# Side-chain changes in a minibinder against an HTH hxlR-type protein

The target is an HTH hxlR-type domain-containing protein from Mitsuokella.

Target sequence: MFATNHAQGLYRGIEKYGGGSIRELTLRREAGGISHGTFVAARQELCELGLIAIERIARKPHYELINPVLAEVILARSKAIYEAGPEAVWSAKQAAKKSRLARESAKSDNSTDKSGNPSESAS

Starting binder sequence: SERRVLEEGIRELERIRDGGVSAERLLRVARRVYPRVRSLKKLRQYLRNLIDFFESVGASELTKDEVRALITYLIKKIRKVIARMA

Co-folded model of the target and the binder:
């Protein structure tokens, strides 16, 4: 599993505020001043990795850190990949894409994985 | 019952943590518990993510300390779920 640098920054922003209700602009600033579009994509990435969950209360997102121990492993290794350079990053992105496509294929063949249809709706 | 599944899972996780830390054994517990706790959406999400991680990366990529931390956290999370069932 691999988290992009924007997803890493976003995760650290959510962690800094302890989860819960956090304004989008606050999180975008914490993630390095990213755009709304980049924020939405990074947030979806974290949901798909299973590192956060989002519950809408009164139409506002509430963030939960699901797997903080696993998140530290993934984020540390992803940071090291970025430090190794663009070839390593590209390779990690291809491996993550392959892993995601494999899960989607197994999900369509297995009803227990279909409970994850909301992964798109959770992002 | 889901409570019994969780209690048995905790006992096995404690045995792994204390007697022989292994990512493979942790994965085996996670794979056994996951389908038996259908009503526990957040725990299932945690277990699914853990299973996907081990299937993607391979158990040998983690240090024993990393695996022990994952086991310890999973025990804590399951105990919190059981407490809410009371």
């Amino acid at each position: 599993m691999f988290a992009t640098n924007h997803a890493q920054g976003l995760y650290r922003g959510i962690e800094k505020y302890g989860g819960g209700s956090i304004r989008e602009l606050t999180l975008r600033r914490e993630a390095g001043g990213i755009s709304h579009g980049t924020f939405v994509a990074a947030r979806q990435e974290l949901c798909e990795l299973g590192l956060i969950a989002i519950e809408r209360i009164a139409r506002k997102p509430h963030y939960e850190l699901i797997n903080p121990v696993l998140a530290e492993v993934i984020l540390a290794r992803s940071k090291a990949i970025y430090e190794a350079g663009p070839e390593a990053v590209w390779s990690a992105k291809q491996a993550a894409k392959k892993s995601r496509l494999a899960r989607e294929s197994a999900k369509s063949d297995n009803s227990t994985d279909k409970s994850g249809n909301p992964s798109e709706s959770a992002s | 019952s889901e409570r019994r599944v969780l209690e048995e899972g905790i006992r096995e996780l404690e045995r792994i943590r204390d007697g022989g830390v292994s990512a493979e054994r942790l994965l085996r517990v996670a794979r056994r518990v996951y389908p038996r706790v259908r009503s526990l959406k957040k725990l299932r999400q945690y277990l699914r993510n853990l299973i996907d991680f081990f299937e993607s990366v391979g158990a040998s990529e983690l240090t024993k300390d990393e695996v022990r931390a994952l086991i310890t956290y999973l025990i804590k999370k399951i105990r919190k779920v059981i407490a809410r069932m009371a």

All structures and binding outcomes here are computed predictions, not measurements.

## Candidate 1: F53I

Is F53I predicted to be a help, a hindrance or neither for binding?

Result: A hindrance. In binder helix 3, Phe53 rests against target Met1, Leu70 and Ile74. Isoleucine reaches only Met1 and the binder shifts, suggesting that this hydrophobic patch needs a larger side chain. The starting design remains the template, the best so far.

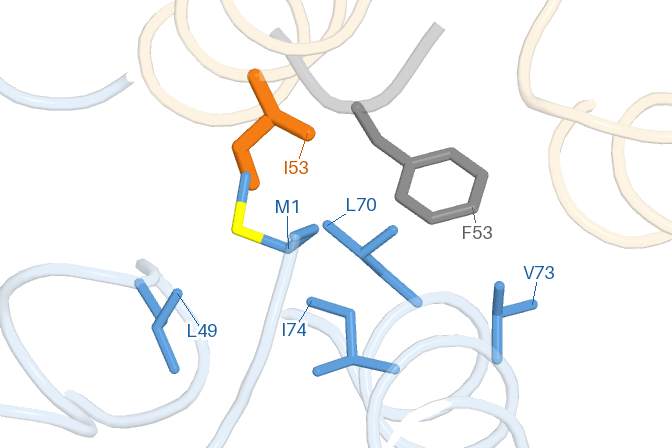
F53I, with the old side chain in gray, the new in orange, and target residues including Met1, Leu70 and Ile74 in blue. Each close-up shows one of several predicted models, with close polar atoms joined by dashes; only those that persist from model to model count as bonds in the text.

## Candidate 2: N49F

Is predicted binding enhanced by N49F?

Result: No, greatly diminished. Binder Asn49, in helix 3, lies against target Gly50 and hydrogen-bonds to target Asn67 and the Leu49 backbone. Phenylalanine cannot make those bonds and may be too bulky. No reliable binding arrangement emerges, and the change is dropped.

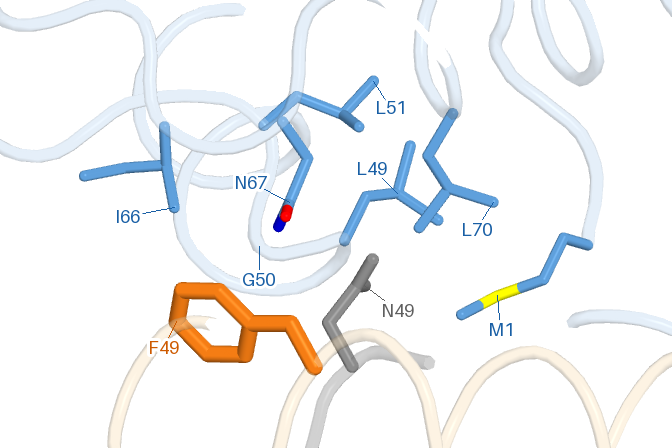
N49F near target Leu49, Gly50 and Asn67.

## Candidate 3: L70W

Does the L70W variant gain or lose predicted affinity?

Result: It loses a great deal. The binder's Leu70, in helix 4, meets the target's Val69 and Leu70. With tryptophan the binder cannot be placed with confidence, perhaps because the large ring crowds a snug contact. Leucine stays.

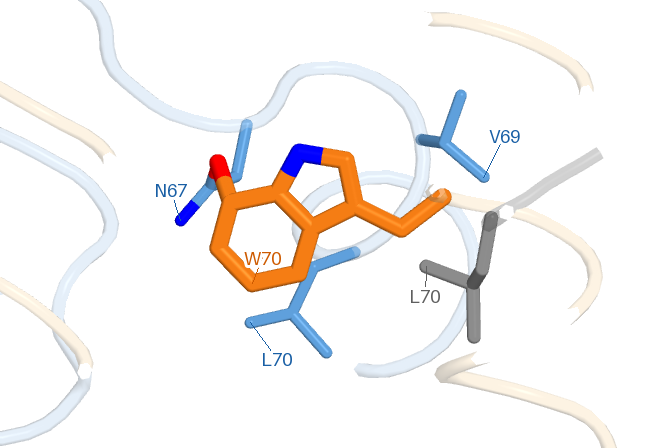
L70W beside target Asn67, Val69 and Leu70.

## Candidate 4: L62F

Does L62F hurt or help modelled binding?

Result: It hurts. Leu62, in a binder loop, only grazes target Val73 and Arg77. Phenylalanine leaves the binder's placement uncertain, possibly because the loop accommodates a rigid ring poorly. The template stands.

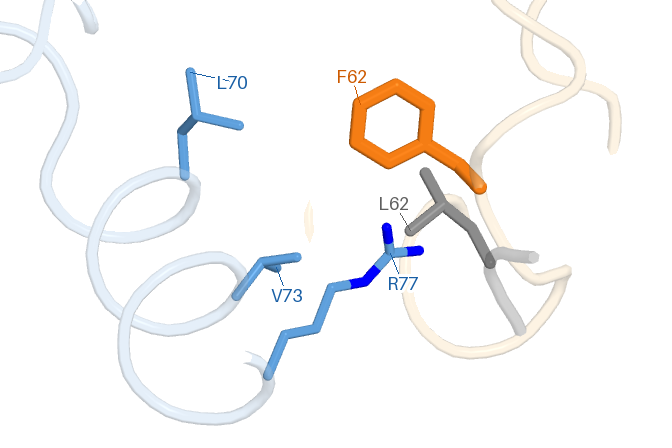
L62F near target Leu70, Val73 and Arg77.

## Candidate 5: Y46F

What is the predicted verdict on Y46F: a help, a hindrance or neither?

Result: A help. Binder Tyr46, in helix 3, contacts target Ile66 and Asn67. Phenylalanine stays against Asn67 as the binder shifts, bringing its Asn49 against target Ile66. Removing a hydroxyl that has no bonding partner on the target may let the helix settle better. This becomes the template.

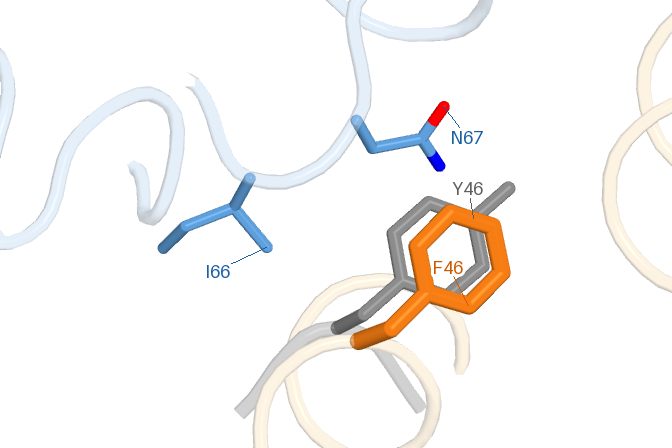
Y46F beside target Ile66 and Asn67.

## Candidate 6: K41G, Q45I, S56E

Do K41G, Q45I and S56E together enhance predicted binding?

Result: No, it is essentially unaltered. All sit in binder helix 3, where position 41 makes no lasting target contact. Ile45 and Glu56 replace glancing contacts: the first packs against target Gly50 and Ile66, while the second forms a salt bridge with target Arg103 and hydrogen-bonds to Ser99 and the Met1 backbone.

The binder shifts, and its Lys42 pairs with target Glu64, but its Glu61 and Glu66 lose their bonds to target Arg77. Gains and losses may cancel, and the template is unchanged.

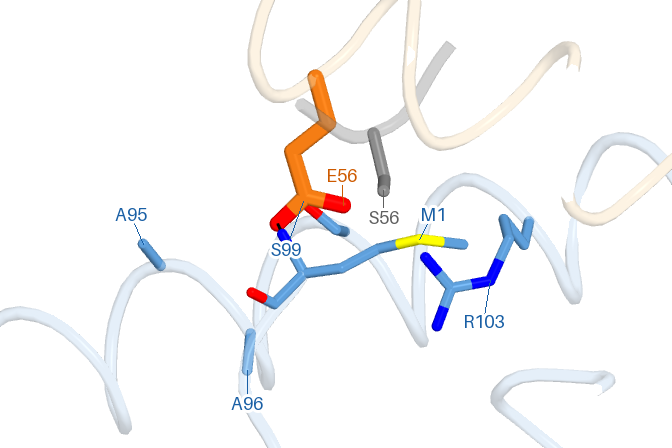
S56E near target Met1, Ser99 and Arg103.

## Candidate 7: L47I, N49G, Y73F

Does the binder gain or lose predicted affinity with L47I, N49G and Y73F?

Result: It loses heavily. The binder shifts, and Gly49 lacks asparagine's hydrogen bond to the target Gly50 backbone and its contact with target Ile66. Binder Phe73 retains target Pro68 and Val69, while position 47 stays off the interface. Glycine, which also tends to loosen helices, is a plausible culprit but is not tested alone. None is kept.

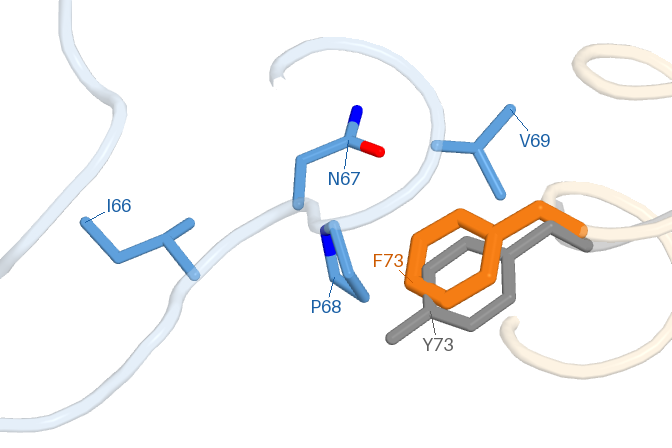
Y73F beside target Pro68 and Val69.

## Candidate 8: Y34T, A69G, K77I

Do Y34T, A69G and K77I hurt or help computed binding?

Result: They hurt badly, leaving no dependable complex. In the template, binder Tyr34 (helix 2) and Lys77 (helix 4) lack steady target contacts, and Ala69 only brushes target Val69. Contacts explain little here, though the binder's fold may suffer. All are discarded.

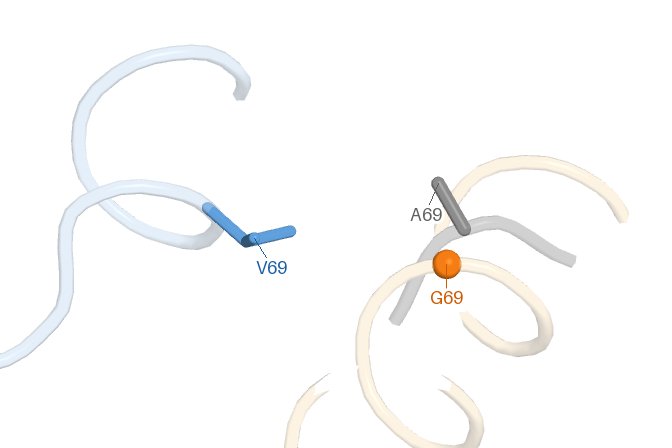
A69G beside target Val69.

## Candidate 9: R38P, Q45I, S56E

Are R38P, Q45I and S56E a help, a hindrance or neither for predicted binding?

Result: A help. Binder Ile45 again meets target Gly50 and Ile66, and Glu56 engages target Met1, Ser99 and Arg103. The shifted binder gains salt bridges from its Lys42 to target Glu64 and its Asp52 to target Arg103, while giving up some bonds to target Arg77.

This differs from candidate 6 only in carrying R38P instead of K41G. Neither position holds the target, so proline may steady its loop, or glycine may have weakened helix 3. All three changes enter the template.

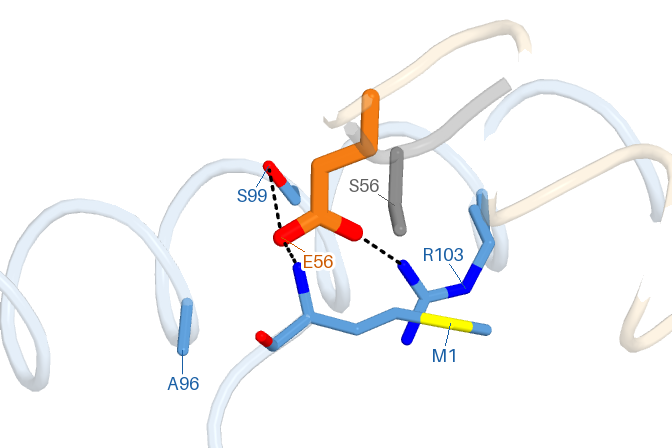
S56E with target Met1, Ala96, Ser99 and Arg103.

## Candidate 10: E24R, F46Q, E61N

Is modelled binding enhanced by E24R, F46Q and E61N?

Result: No, sharply diminished. Binder position 24, in helix 2, stays off the target. Gln46 adds a hydrogen bond to the target Ile66 backbone, while Asn61 trades the loop's salt bridge with target Arg77 for a backbone hydrogen bond. Binder Glu66 regains Arg77, but Glu56 loses target Arg103 and Ile45 loses target Ile66. The new contacts apparently fail to compensate, though no single change can be blamed. The template stands.

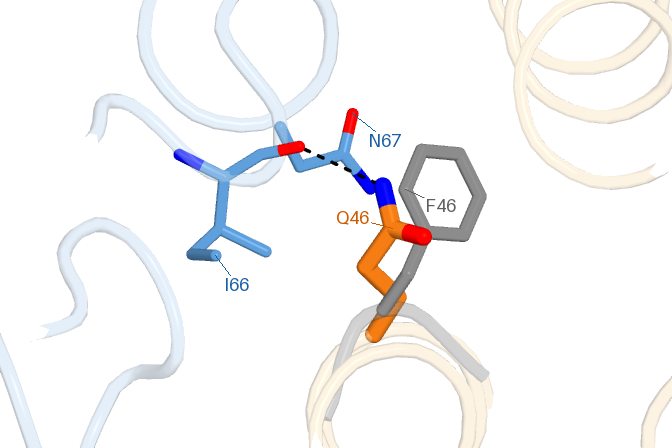
F46Q beside target Ile66 and Asn67.

## Candidate 11: K77Y

Does the K77Y variant gain or lose computed affinity?

Result: It gains. Binder Lys77, in helix 4, skims target Glu64. Tyrosine lightly touches both Glu64 and Ile66, and binder Lys42 now rests on Ile66 too. The ring may firm up this edge of the interface, although such light contacts explain the gain only partly. Tyr77 joins the template.

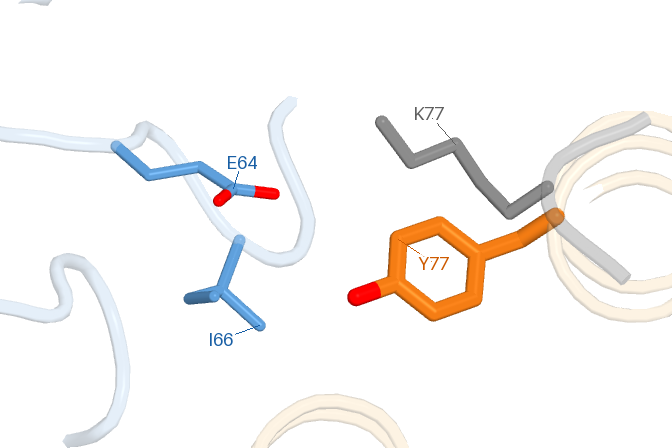
K77Y near target Glu64 and Ile66.

## Candidate 12: V37I, L47N, L50I

Are V37I, L47N and L50I expected to hurt or help binding?

Result: They hurt severely, and the binder finds no convincing placement. Its Val37 (loop) and Leu47 (helix 3) have no regular target contact, and Leu50 just reaches target Leu70. The changes may disrupt the binder's internal packing and are not kept.

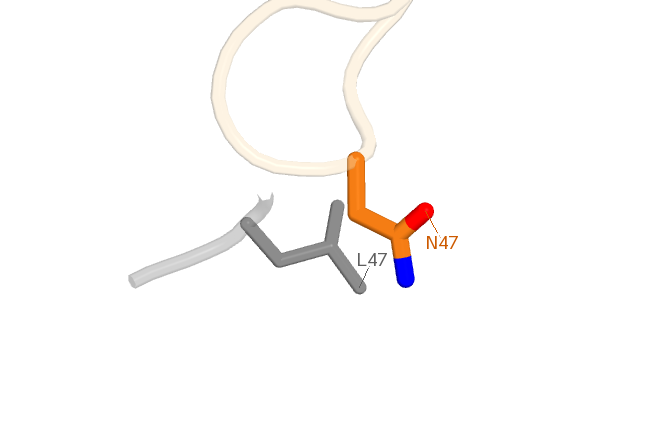
L47N, with no target residue close enough to show.

## Candidate 13: I45Y, L50M, A69I

What is the predicted verdict on I45Y, L50M and A69I: a help, a hindrance or neither?

Result: A major hindrance. Binder Tyr45 adds a hydrogen bond to the target Cys47 backbone, Ile69 packs against target Val69, and Met50 still only grazes target Leu70. However, binder Lys42 loses target Glu55 and Ile66, and Asn49 loses its bond to the target Leu49 backbone. Added bulk may displace more useful contacts. The template is retained.

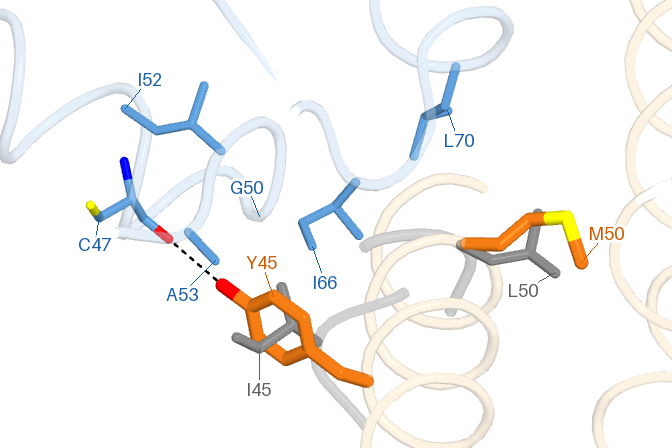
I45Y and L50M near target Cys47, Gly50, Ile66 and Leu70.

## Candidate 14: R48K, L50F, Y73K

Do R48K, L50F and Y73K enhance predicted binding?

Result: No, it is greatly diminished, with no trustworthy complex. Binder Arg48 has no steady target contact to lose. Lys73 removes the ring covering target Pro68 and Val69, and Phe50 may crowd the space near target Leu70. Their effects cannot be separated, and all are dropped.

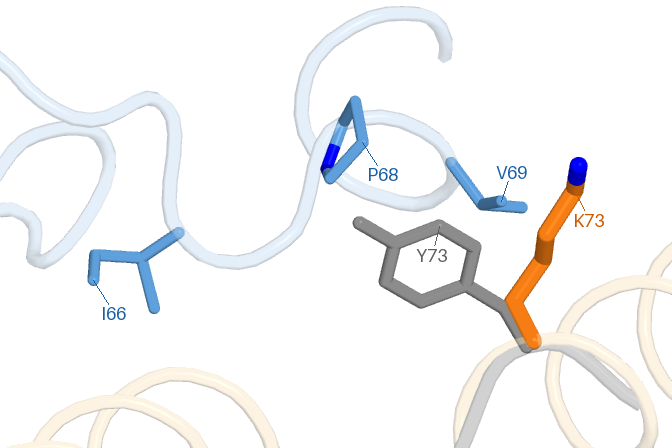
Y73K, overlaid on the template's pose, near target Ile66, Pro68 and Val69.

## Candidate 15: S60A

Does S60A bring a gain or a loss in predicted affinity?

Result: Neither; it is about the same. This binder loop position makes no lasting target contact as serine or alanine, so the hydroxyl seems dispensable. The template keeps Ser60.

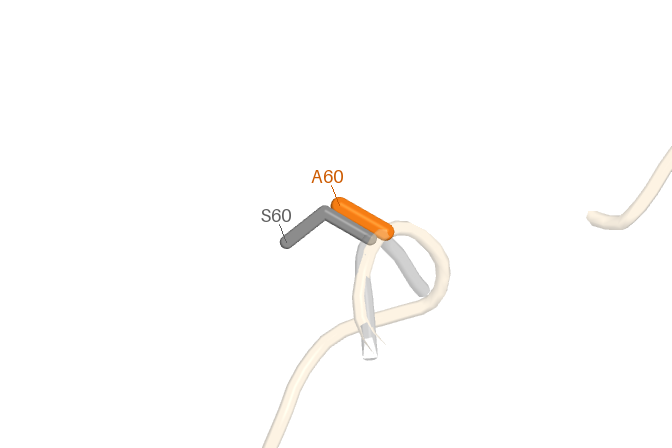
S60A, with no target residue near enough to draw.

## Candidate 16: Y73Q

Does Y73Q hurt or help modelled binding?

Result: It hurts. From binder helix 4, glutamine touches target Pro68 and Val69 just as tyrosine does. A broad ring probably covers these nonpolar residues better than a flexible amide. Tyr73 stays.

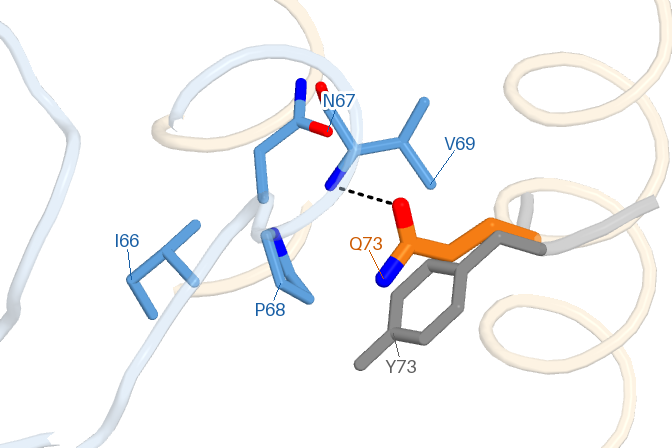
Y73Q beside target Pro68 and Val69.

## Candidate 17: L74S

Is L74S a help, a hindrance or neither for computed binding?

Result: A hindrance. Neither side chain holds the target from this helix 4 position. Binder Tyr73 gains contact with target Asn67, but Asn49 loses its hydrogen bond there and Lys42 leaves target Ile66. Leucine may support the interface from within the binder, and it is retained.

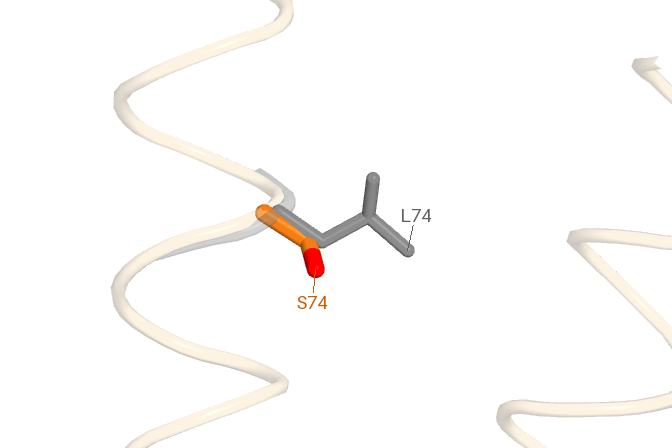
L74S, with no target residue within drawing range.

## Candidate 18: E61D

Is predicted binding enhanced by E61D?

Result: No, diminished. Either acid in this binder loop forms a salt bridge with target Arg77, and binder Glu56 even gains contact with target Met1. The contacts do not explain the loss, though the shorter aspartate might strain the loop. Glu61 stays.

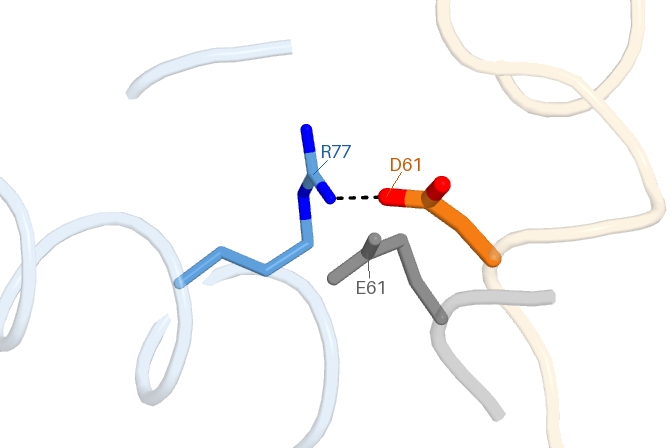
E61D beside target Arg77.

## Candidate 19: F53N

Does the F53N variant gain or lose predicted affinity?

Result: It loses a great deal. In the template, binder Phe53 nestles among target Met1, Leu70, Val73, Ile74 and Arg77. Small, polar asparagine presumably cannot fill this largely hydrophobic site, and no reliable complex is predicted. Phe53 stays.

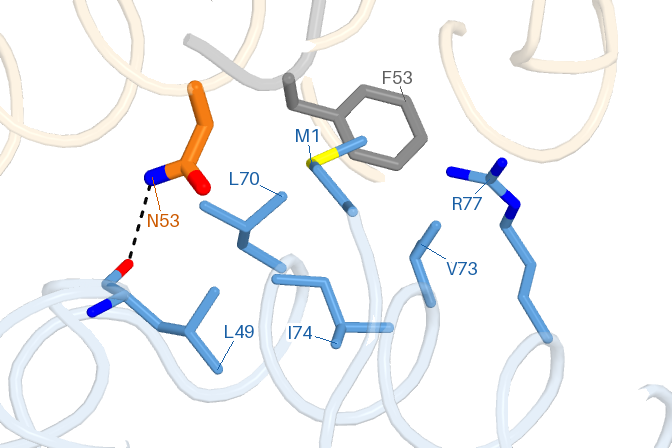
F53N among target Met1, Leu70, Val73, Ile74 and Arg77.

## The final design: R38P, Q45I, Y46F, S56E, K77Y

The best design is candidate 11, which carries these five changes. It is predicted to bind far better than the start, with a confidently modelled interface.

Final binder sequence: SERRVLEEGIRELERIRDGGVSAERLLRVARRVYPRVPSLKKLRIFLRNLIDFFEEVGASELTKDEVRALITYLIKYIRKVIARMA

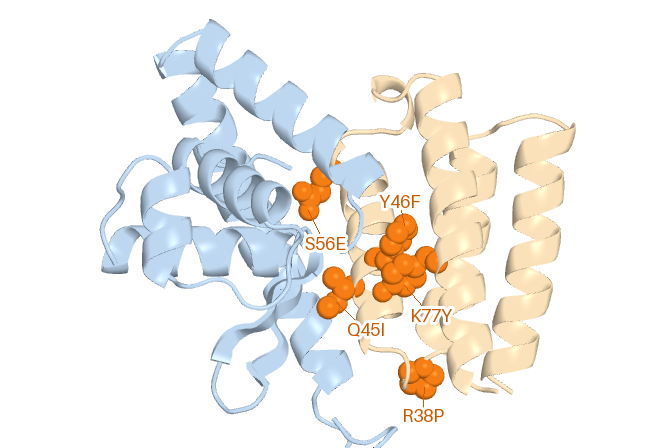
The final complex, with the target pale blue, the binder pale orange and the changed side chains as orange spheres.

## What this target wants from a binder

The predictions favor a hydrophobic center: binder Phe53 against target Met1, Leu70, Val73 and Ile74, binder Leu70 against target Val69 and Leu70, and the Tyr73 ring over target Pro68 and Val69. Alongside, binder Phe46 suits target Ile66 and Asn67, and small, polar Asn49 bonds to the target's backbone and Asn67.

Around this center they favor complementary charges: binder Lys42 with target Glu55 and Glu64, binder Asp52 and Glu56 with target Arg103, and binder Glu61, rather than aspartate, with target Arg77. In the binder, Tyr77 helps as a single change, whereas Pro38, Ile45 and Glu56 are supported only as a group.

The predictions discourage shrinking binder Phe53, putting large rings at 49, 62 or 70, and replacing the ring at 73 with a flexible polar chain. Polar replacements for binder Leu74, and possibly Leu47, are also unfavorable, even though neither residue holds the target. Extra contacts alone do not ensure better predicted binding, especially when existing ones are lost.